A site built from helices poses a particular chemical problem: most of its backbone hydrogen bonds are already satisfied, so a binder must work largely with side chains, covering apolar ones without stranding their polar neighbours away from water. The target here was one such helical protein, the flagellar secretion chaperone FliS of Salmonella typhimurium, and the binder was a 116-residue nanobody (VHH). All structures and binding outcomes described here were computed rather than measured.

Target sequence: MYTASGIKAYAQVSVESAVMSASPHQLIEMLFDGANSALVRARLFLEQGDVVAKGEALSKAINIIDNGLKAGLDQEKGGEIATNLSELYDYMIRRLLQANLRNDAQAIEEVEGLLSNIAEAWKQISPKASFQESR

Starting nanobody: EVQLVESGGGLVQPGRSLTLSCAASGFPVIAFDVGWYRQAPGKQRELVAAIELFGLYYADSVKGRFTISRDNAKNSIYLQMNSLRPEDTALYYCAAKSGSSREKYWGQGTQVTVSS

Backbone model:
């Protein structure tokens, strides 16, 4: 289900994207890609027994989720959607902190799946389908 | 392992209100697309309201009267139904779906009957 209200979840990012010469939608996609890449690497390091590298990769993923994806949410313009995403990101962060403490590869995979679901839904919210161009 | 259990249906007079509840187990509701469907006698099942990752949906026939909500602490989903009409009479189902899965999980349904 696609709606124009979903774009508003990250409405505040548009100011920052103009400075960085990238679309707001692209900046959020880059955050999803970065976090997911870090999680994949964390899981692989854990399988190899490299606990230090796993911890560093998880810390990077948590930082992107917390300080990028969650911090980028616009609670005023995003409404209930922004609130729901904020709670989901909090759940994901808690799962990753537990995964890091317990070396739990399955918890890492769970968060990878959640992140992919959000990223796919974000991609379906096309900037071209956007804001009220003429019919 | 995944279970959805609806409750709160019943017989109610037109113009009154009713709250449906759906208790979920085996998965965290915050991580799924969740919604309410209904099926009136002789009709196809229709989506009434949904909470999706980037969207809230209401069928046109219920906009302004029904409100879907979620309580993550209780792992539950609700449908507040106000200003009920006889055409709202149906078996109401709670449903949940992972974003990447084609498969939906369904509850057993709870009957809502709006009659004088």

Residues were numbered sequentially along each chain, without an antibody numbering scheme. Each round edited the parent sequence, meaning the best design up to that point. The starting nanobody could not be placed reliably on FliS.

## Round 1: I30R

The I30R variant, set against the parent sequence, was predicted to be a weaker binder of FliS. The edit replaced a branched hydrocarbon in CDR1 with a long, positively charged side chain. Neither version had a dependable pose, so the loss could not be traced to a contact, and Ile30 was kept.

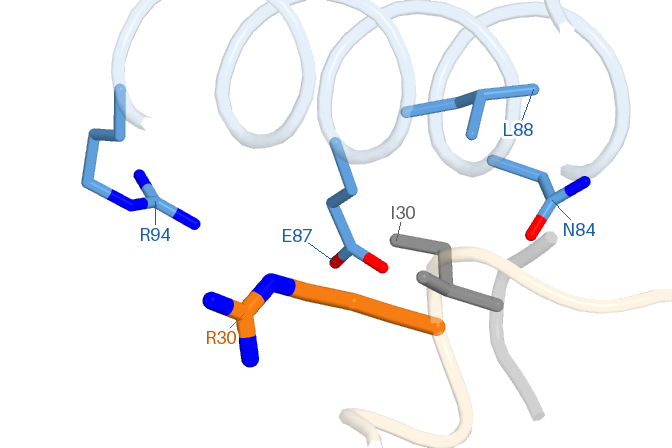
Close-up of I30R, with the old side chain in gray, the new one in orange and target residues Asn84, Glu87, Leu88 and Arg94 in blue. Here and below, any dashes link polar atoms that lie close in one sampled model; the text follows the consensus of the predictions, so the two can differ.

## Round 2: G55Y

With G55Y, predicted binding went down. Tyrosine added an aromatic ring to CDR2 and removed the backbone freedom of glycine. Either change might have strained the loop, but the complex was too uncertain to tell, and the edit was dropped.

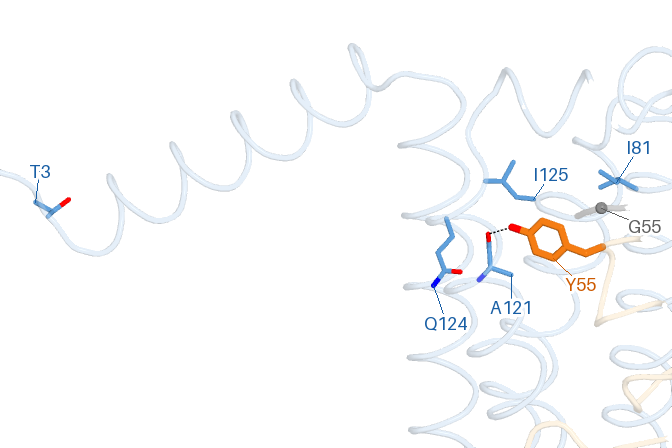
The G55Y edit with target residues Thr3, Ile81, Ala121, Gln124 and Ile125.

## Round 3: I30H

I30H likely made the nanobody a looser binder than the parent sequence, according to the prediction. No reliable contacts emerged, and Ile30 again stayed. Both replacements tried at this CDR1 position were more polar than isoleucine, which suggested a preference for an apolar side chain.

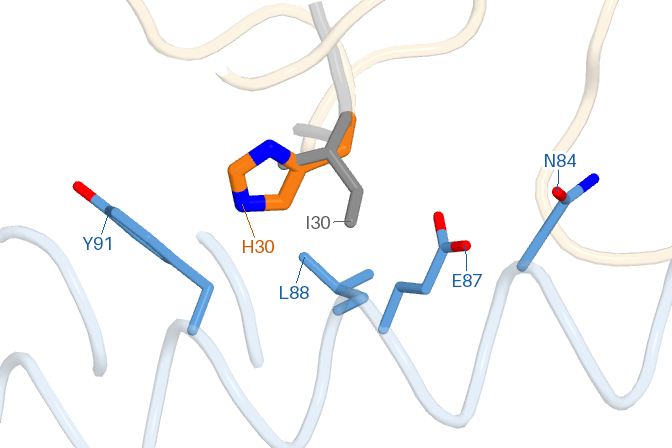
The I30H edit with target residues Asn84, Glu87, Leu88 and Tyr91.

## Round 4: Y57N

For the Y57N variant, the computed verdict was an impaired binder. A large aromatic side chain in CDR2 gave way to a small amide with much less surface for packing. The binding geometry remained unresolved, leaving the cause open, and Tyr57 was retained.

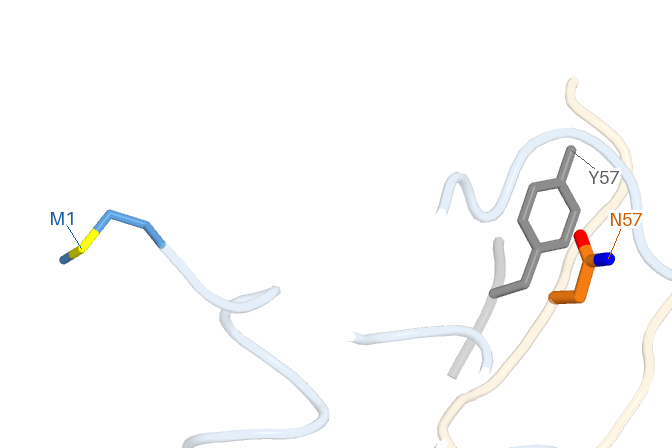
The Y57N edit with target residue Met1.

## Round 5: F54T

Compared with the parent sequence, the F54T variant was modelled as a weaker binder and was discarded. Threonine put a short, β-branched alcohol in place of a phenyl ring in CDR2. Lost hydrophobic surface was a plausible cause, although no trustworthy pose was available to confirm it.

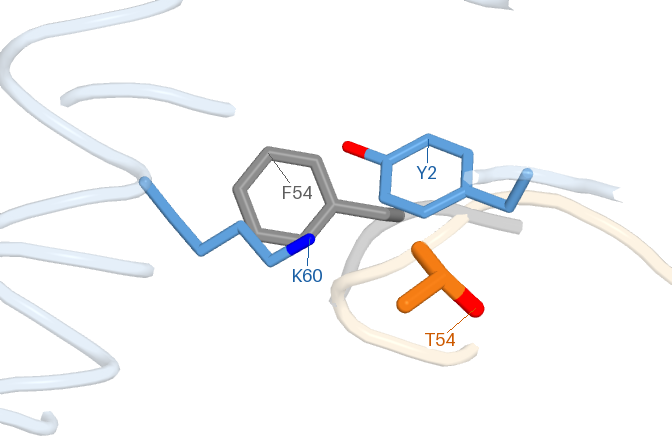
The F54T edit, with the old binder laid onto the new pose, and target residues Tyr2 and Lys60.

## Round 6: F54L

Predicted binding fell with F54L, and Phe54 stayed in the parent sequence. Leucine preserved the apolar character of this CDR2 position but lacked the size and flat face of the ring. Taken with F54T, this implied that hydrophobicity alone was insufficient, though the pose was still uncertain.

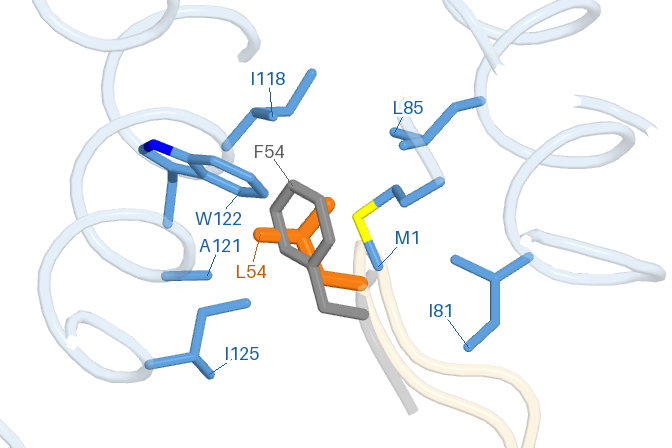
The F54L edit with target residues including Leu85, Ile118, Trp122 and Ile125.

## Round 7: S98N

S98N was expected to make the nanobody a looser binder than the parent sequence. The edit exchanged a hydroxyl in CDR3 for a bulkier amide, keeping the position polar and neutral. There were no settled contacts to explain the result, and Ser98 was kept.

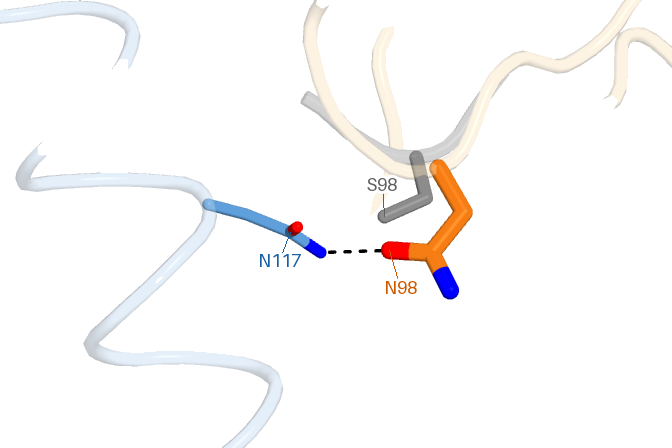
The S98N edit, with the old binder superimposed on the new pose, and target residue Asn117.

## Round 8: A31L

The prediction for A31L returned a verdict of impaired binding, and the edit was set aside. Leucine added three carbons to a small CDR1 side chain. The extra bulk may have been hard to accommodate, but neither design was placed well enough to show this.

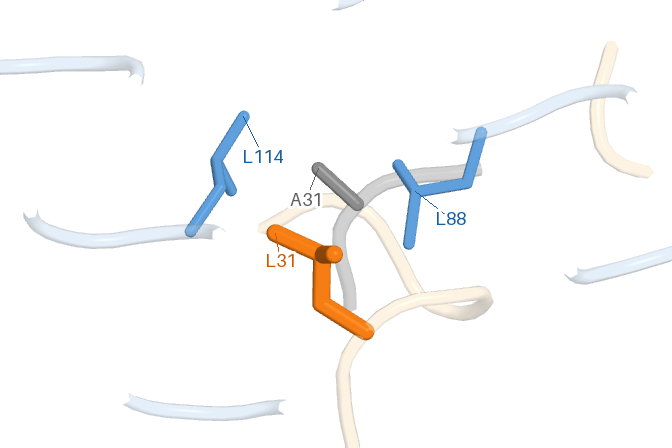
The A31L edit with target residues Leu88 and Leu114.

## Round 9: L53T

The L53T variant, set against the parent sequence, was predicted to be a roughly equivalent binder. This CDR2 side chain became shorter and more polar. Because both designs lacked a defined binding mode, the tie said little about what a formed interface would tolerate, and Leu53 remained.

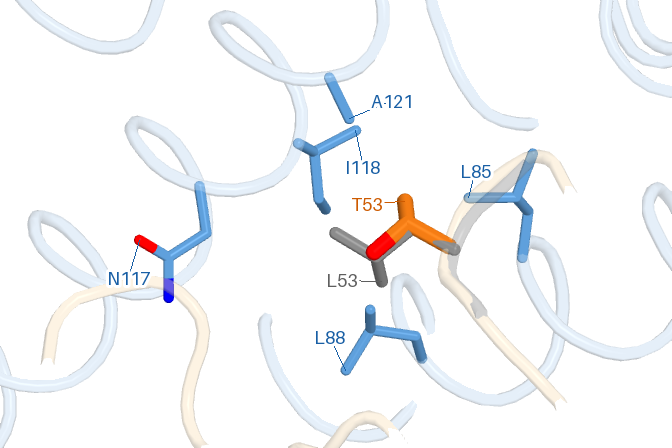
The L53T edit with target residues Leu85, Leu88, Asn117, Ile118 and Ala121.

## Round 10: E52F

With E52F, modelled binding declined. A carboxylate in CDR2 was replaced by an aromatic ring, but the added hydrophobic surface produced no reliable pose, and the reason for the decline was unclear. The starting design remained the parent sequence.

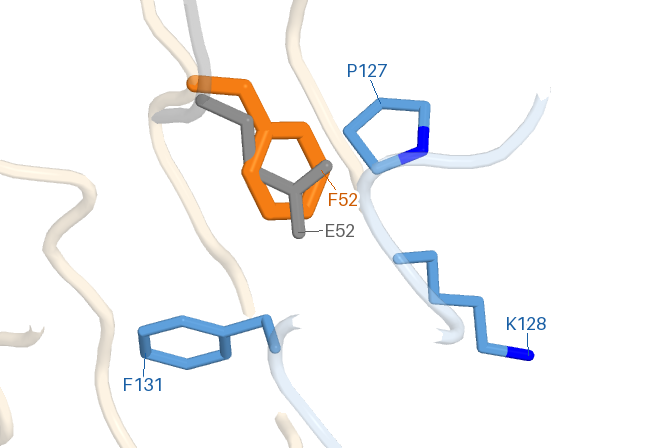
The E52F edit, with the old binder laid onto the new pose, and target residues Pro127, Lys128 and Phe131.

## Round 11: S100A

S100A was predicted to make the nanobody a far tighter binder than the parent sequence. Removing one hydroxyl from CDR3 gave the first well-defined complex, in which the binder's Ala100 rested against Glu110, Gly113 and Leu114 of FliS.

A glycine in a helix leaves a shallow hollow between neighbouring side chains. A methyl group could plausibly settle there without the cost of stripping water from a serine hydroxyl, although the serine had no reliable contacts for comparison. S100A was carried forward.

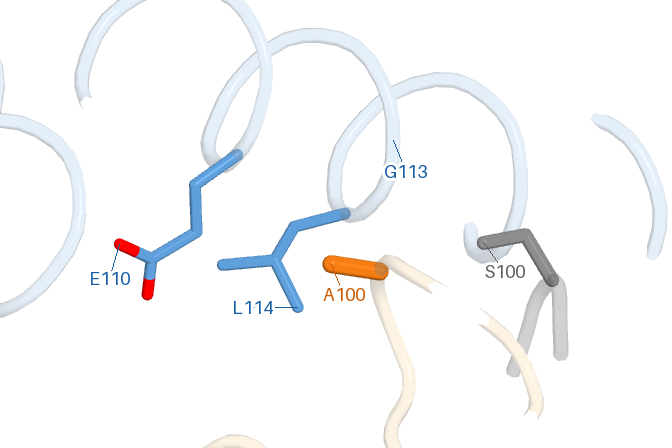
The S100A edit, with the old binder superimposed on the new pose, and target residues Glu110, Gly113 and Leu114.

## Round 12: A31P

For A31P, the computed verdict was an improved binder. In the parent sequence, Ala31 of CDR1 had touched target residues Tyr91 and Leu114, whereas Pro31 made no persistent contact and the nanobody shifted on FliS. The binder's Val29 took over target Tyr91 from Pro28 and Ile30. Binder Ile30 now met target Asn84 and binder Phe32 gained target Leu88, while binder Leu53 left target Asn117.

The benefit therefore appeared to be indirect. Proline restricts the backbone, and it may have held CDR1 in a shape that presented its apolar neighbours better. A31P joined S100A in the parent sequence.

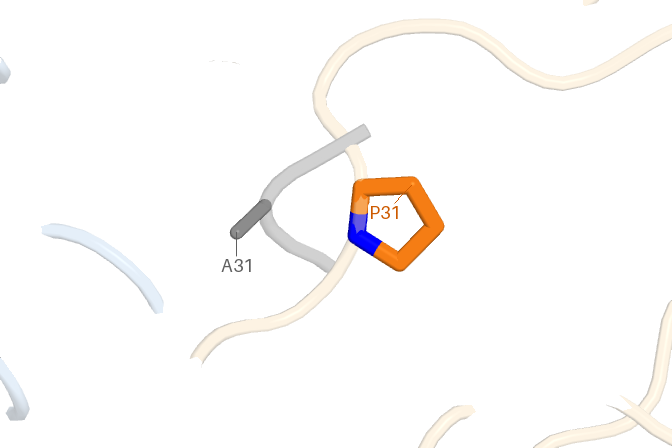
The A31P edit, with the old binder laid onto the new pose and no target residue close enough to be drawn.

## Round 13: G99S

Set against the parent sequence, the G99S variant was modelled as a far weaker binder. Gly99 in CDR3 had formed a backbone hydrogen bond to target Asn117, and serine kept that bond while also packing against the same residue. The pose moved, however. Binder residues Val29, Ile30 and Phe32 lost their respective contacts with target Tyr91, Asn84 and Leu88, and the binder's Pro28, Ile30 and Pro31 gathered on Tyr91.

This undid much of the rearrangement seen with A31P. A side chain so close to the target helix probably displaced the nanobody, at a cost that outweighed the local packing. Gly99 was retained.

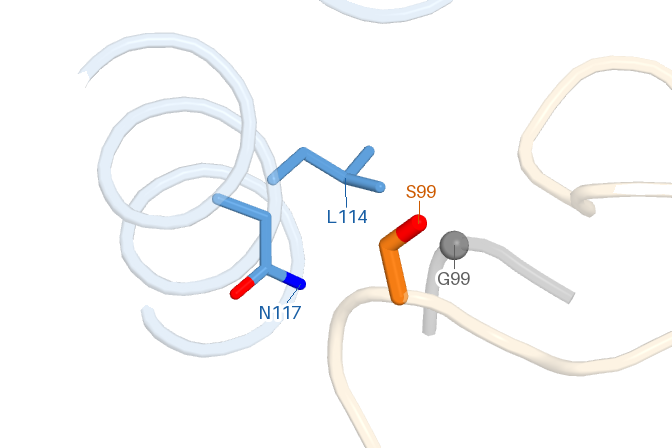
The G99S edit with target residues Leu114 and Asn117.

## Round 14: R102K

With R102K, predicted binding rose slightly. Arg102 in CDR3 had donated a hydrogen bond to target Asn117, whereas Lys102 lay against that residue and formed a salt bridge with target Glu120. Both side chains are cationic, so the difference probably reflected where the charge was placed. Trading one polar interaction for another was consistent with a small gain, and the edit was carried forward.

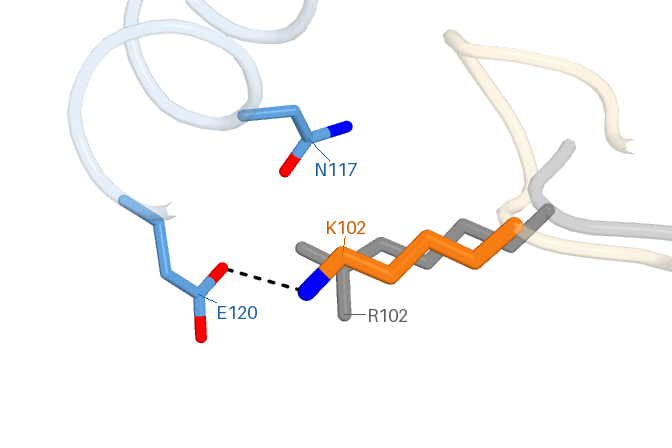
The R102K edit with target residues Asn117 and Glu120.

## Round 15: L56I

L56I likely left the nanobody neither tighter nor looser than the parent sequence, as modelled. Leu56 in CDR2 had only grazed target Ser5, while its β-branched isomer packed against target Ile81. Elsewhere, binder Val29 gained target Leu88 and Leu114, and binder Phe54 gained a backbone hydrogen bond to target Thr3, but binder Asn72 lost its hydrogen bond to target Glu87. The gains and the loss may have offset each other, and the edit was not adopted.

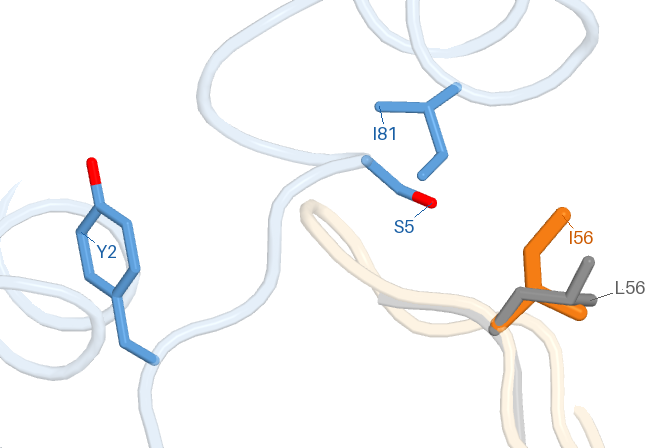
The L56I edit with target residues Tyr2, Ser5 and Ile81.

## The resulting design and its interface

The best design combined S100A, A31P and R102K. It had a well-defined modelled interface and was predicted to bind far better than the starting nanobody.

Final sequence: EVQLVESGGGLVQPGRSLTLSCAASGFPVIPFDVGWYRQAPGKQRELVAAIELFGLYYADSVKGRFTISRDNAKNSIYLQMNSLRPEDTALYYCAAKSGASKEKYWGQGTQVTVSS

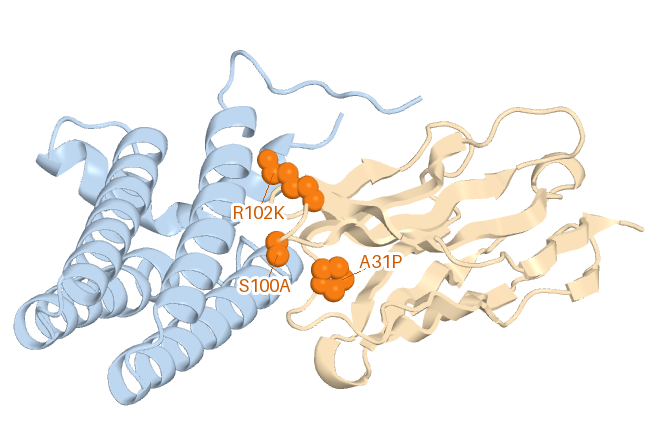
The whole final complex, with FliS in pale blue, the nanobody in pale orange and the side chains changed by A31P, S100A and R102K as orange spheres.

The predictions favored an apolar core supplied by CDR1 and CDR2. The binder's Phe54 packed against target Gly6, Leu85, Ile118, Ala121, Trp122 and Ile125 and shared a main-chain hydrogen bond with Gly6, while its neighbour Leu53 covered target Ile118 and Ala121. In CDR1, Val29 met target Tyr91, Ile30 met target Asn84 and Leu88, and Phe32 spanned target Leu88, Leu114, Asn117 and Ile118.

Polar contacts bordered this core. From the nanobody framework, Arg70 made a backbone hydrogen bond to target Glu80, and Asn72 bonded to target Asn84 and Glu87. From CDR3, Gly99 engaged target Asn117 and Lys102 paired with target Glu120. Binder positions 29, 32, 70 and 72 were never edited, so their roles were inferred from contacts alone.

For a nanobody against this site, the predictions thus favored an aromatic ring at position 54, an apolar side chain at 30, proline at 31, glycine at 99 and, narrowly, lysine over arginine at 102. They strongly favored alanine over serine at 100, although Ala100 was not among the final contacts and may have acted partly through loop shape. They disfavored polar replacements at 30, smaller side chains at 54, leucine at 31 and added bulk at 55, 98 or 99, as well as asparagine at 57 and phenylalanine at 52. Among these, only the penalty at 99 came with a defined pose, in which one added local contact accompanied the loss of the favored CDR1 packing.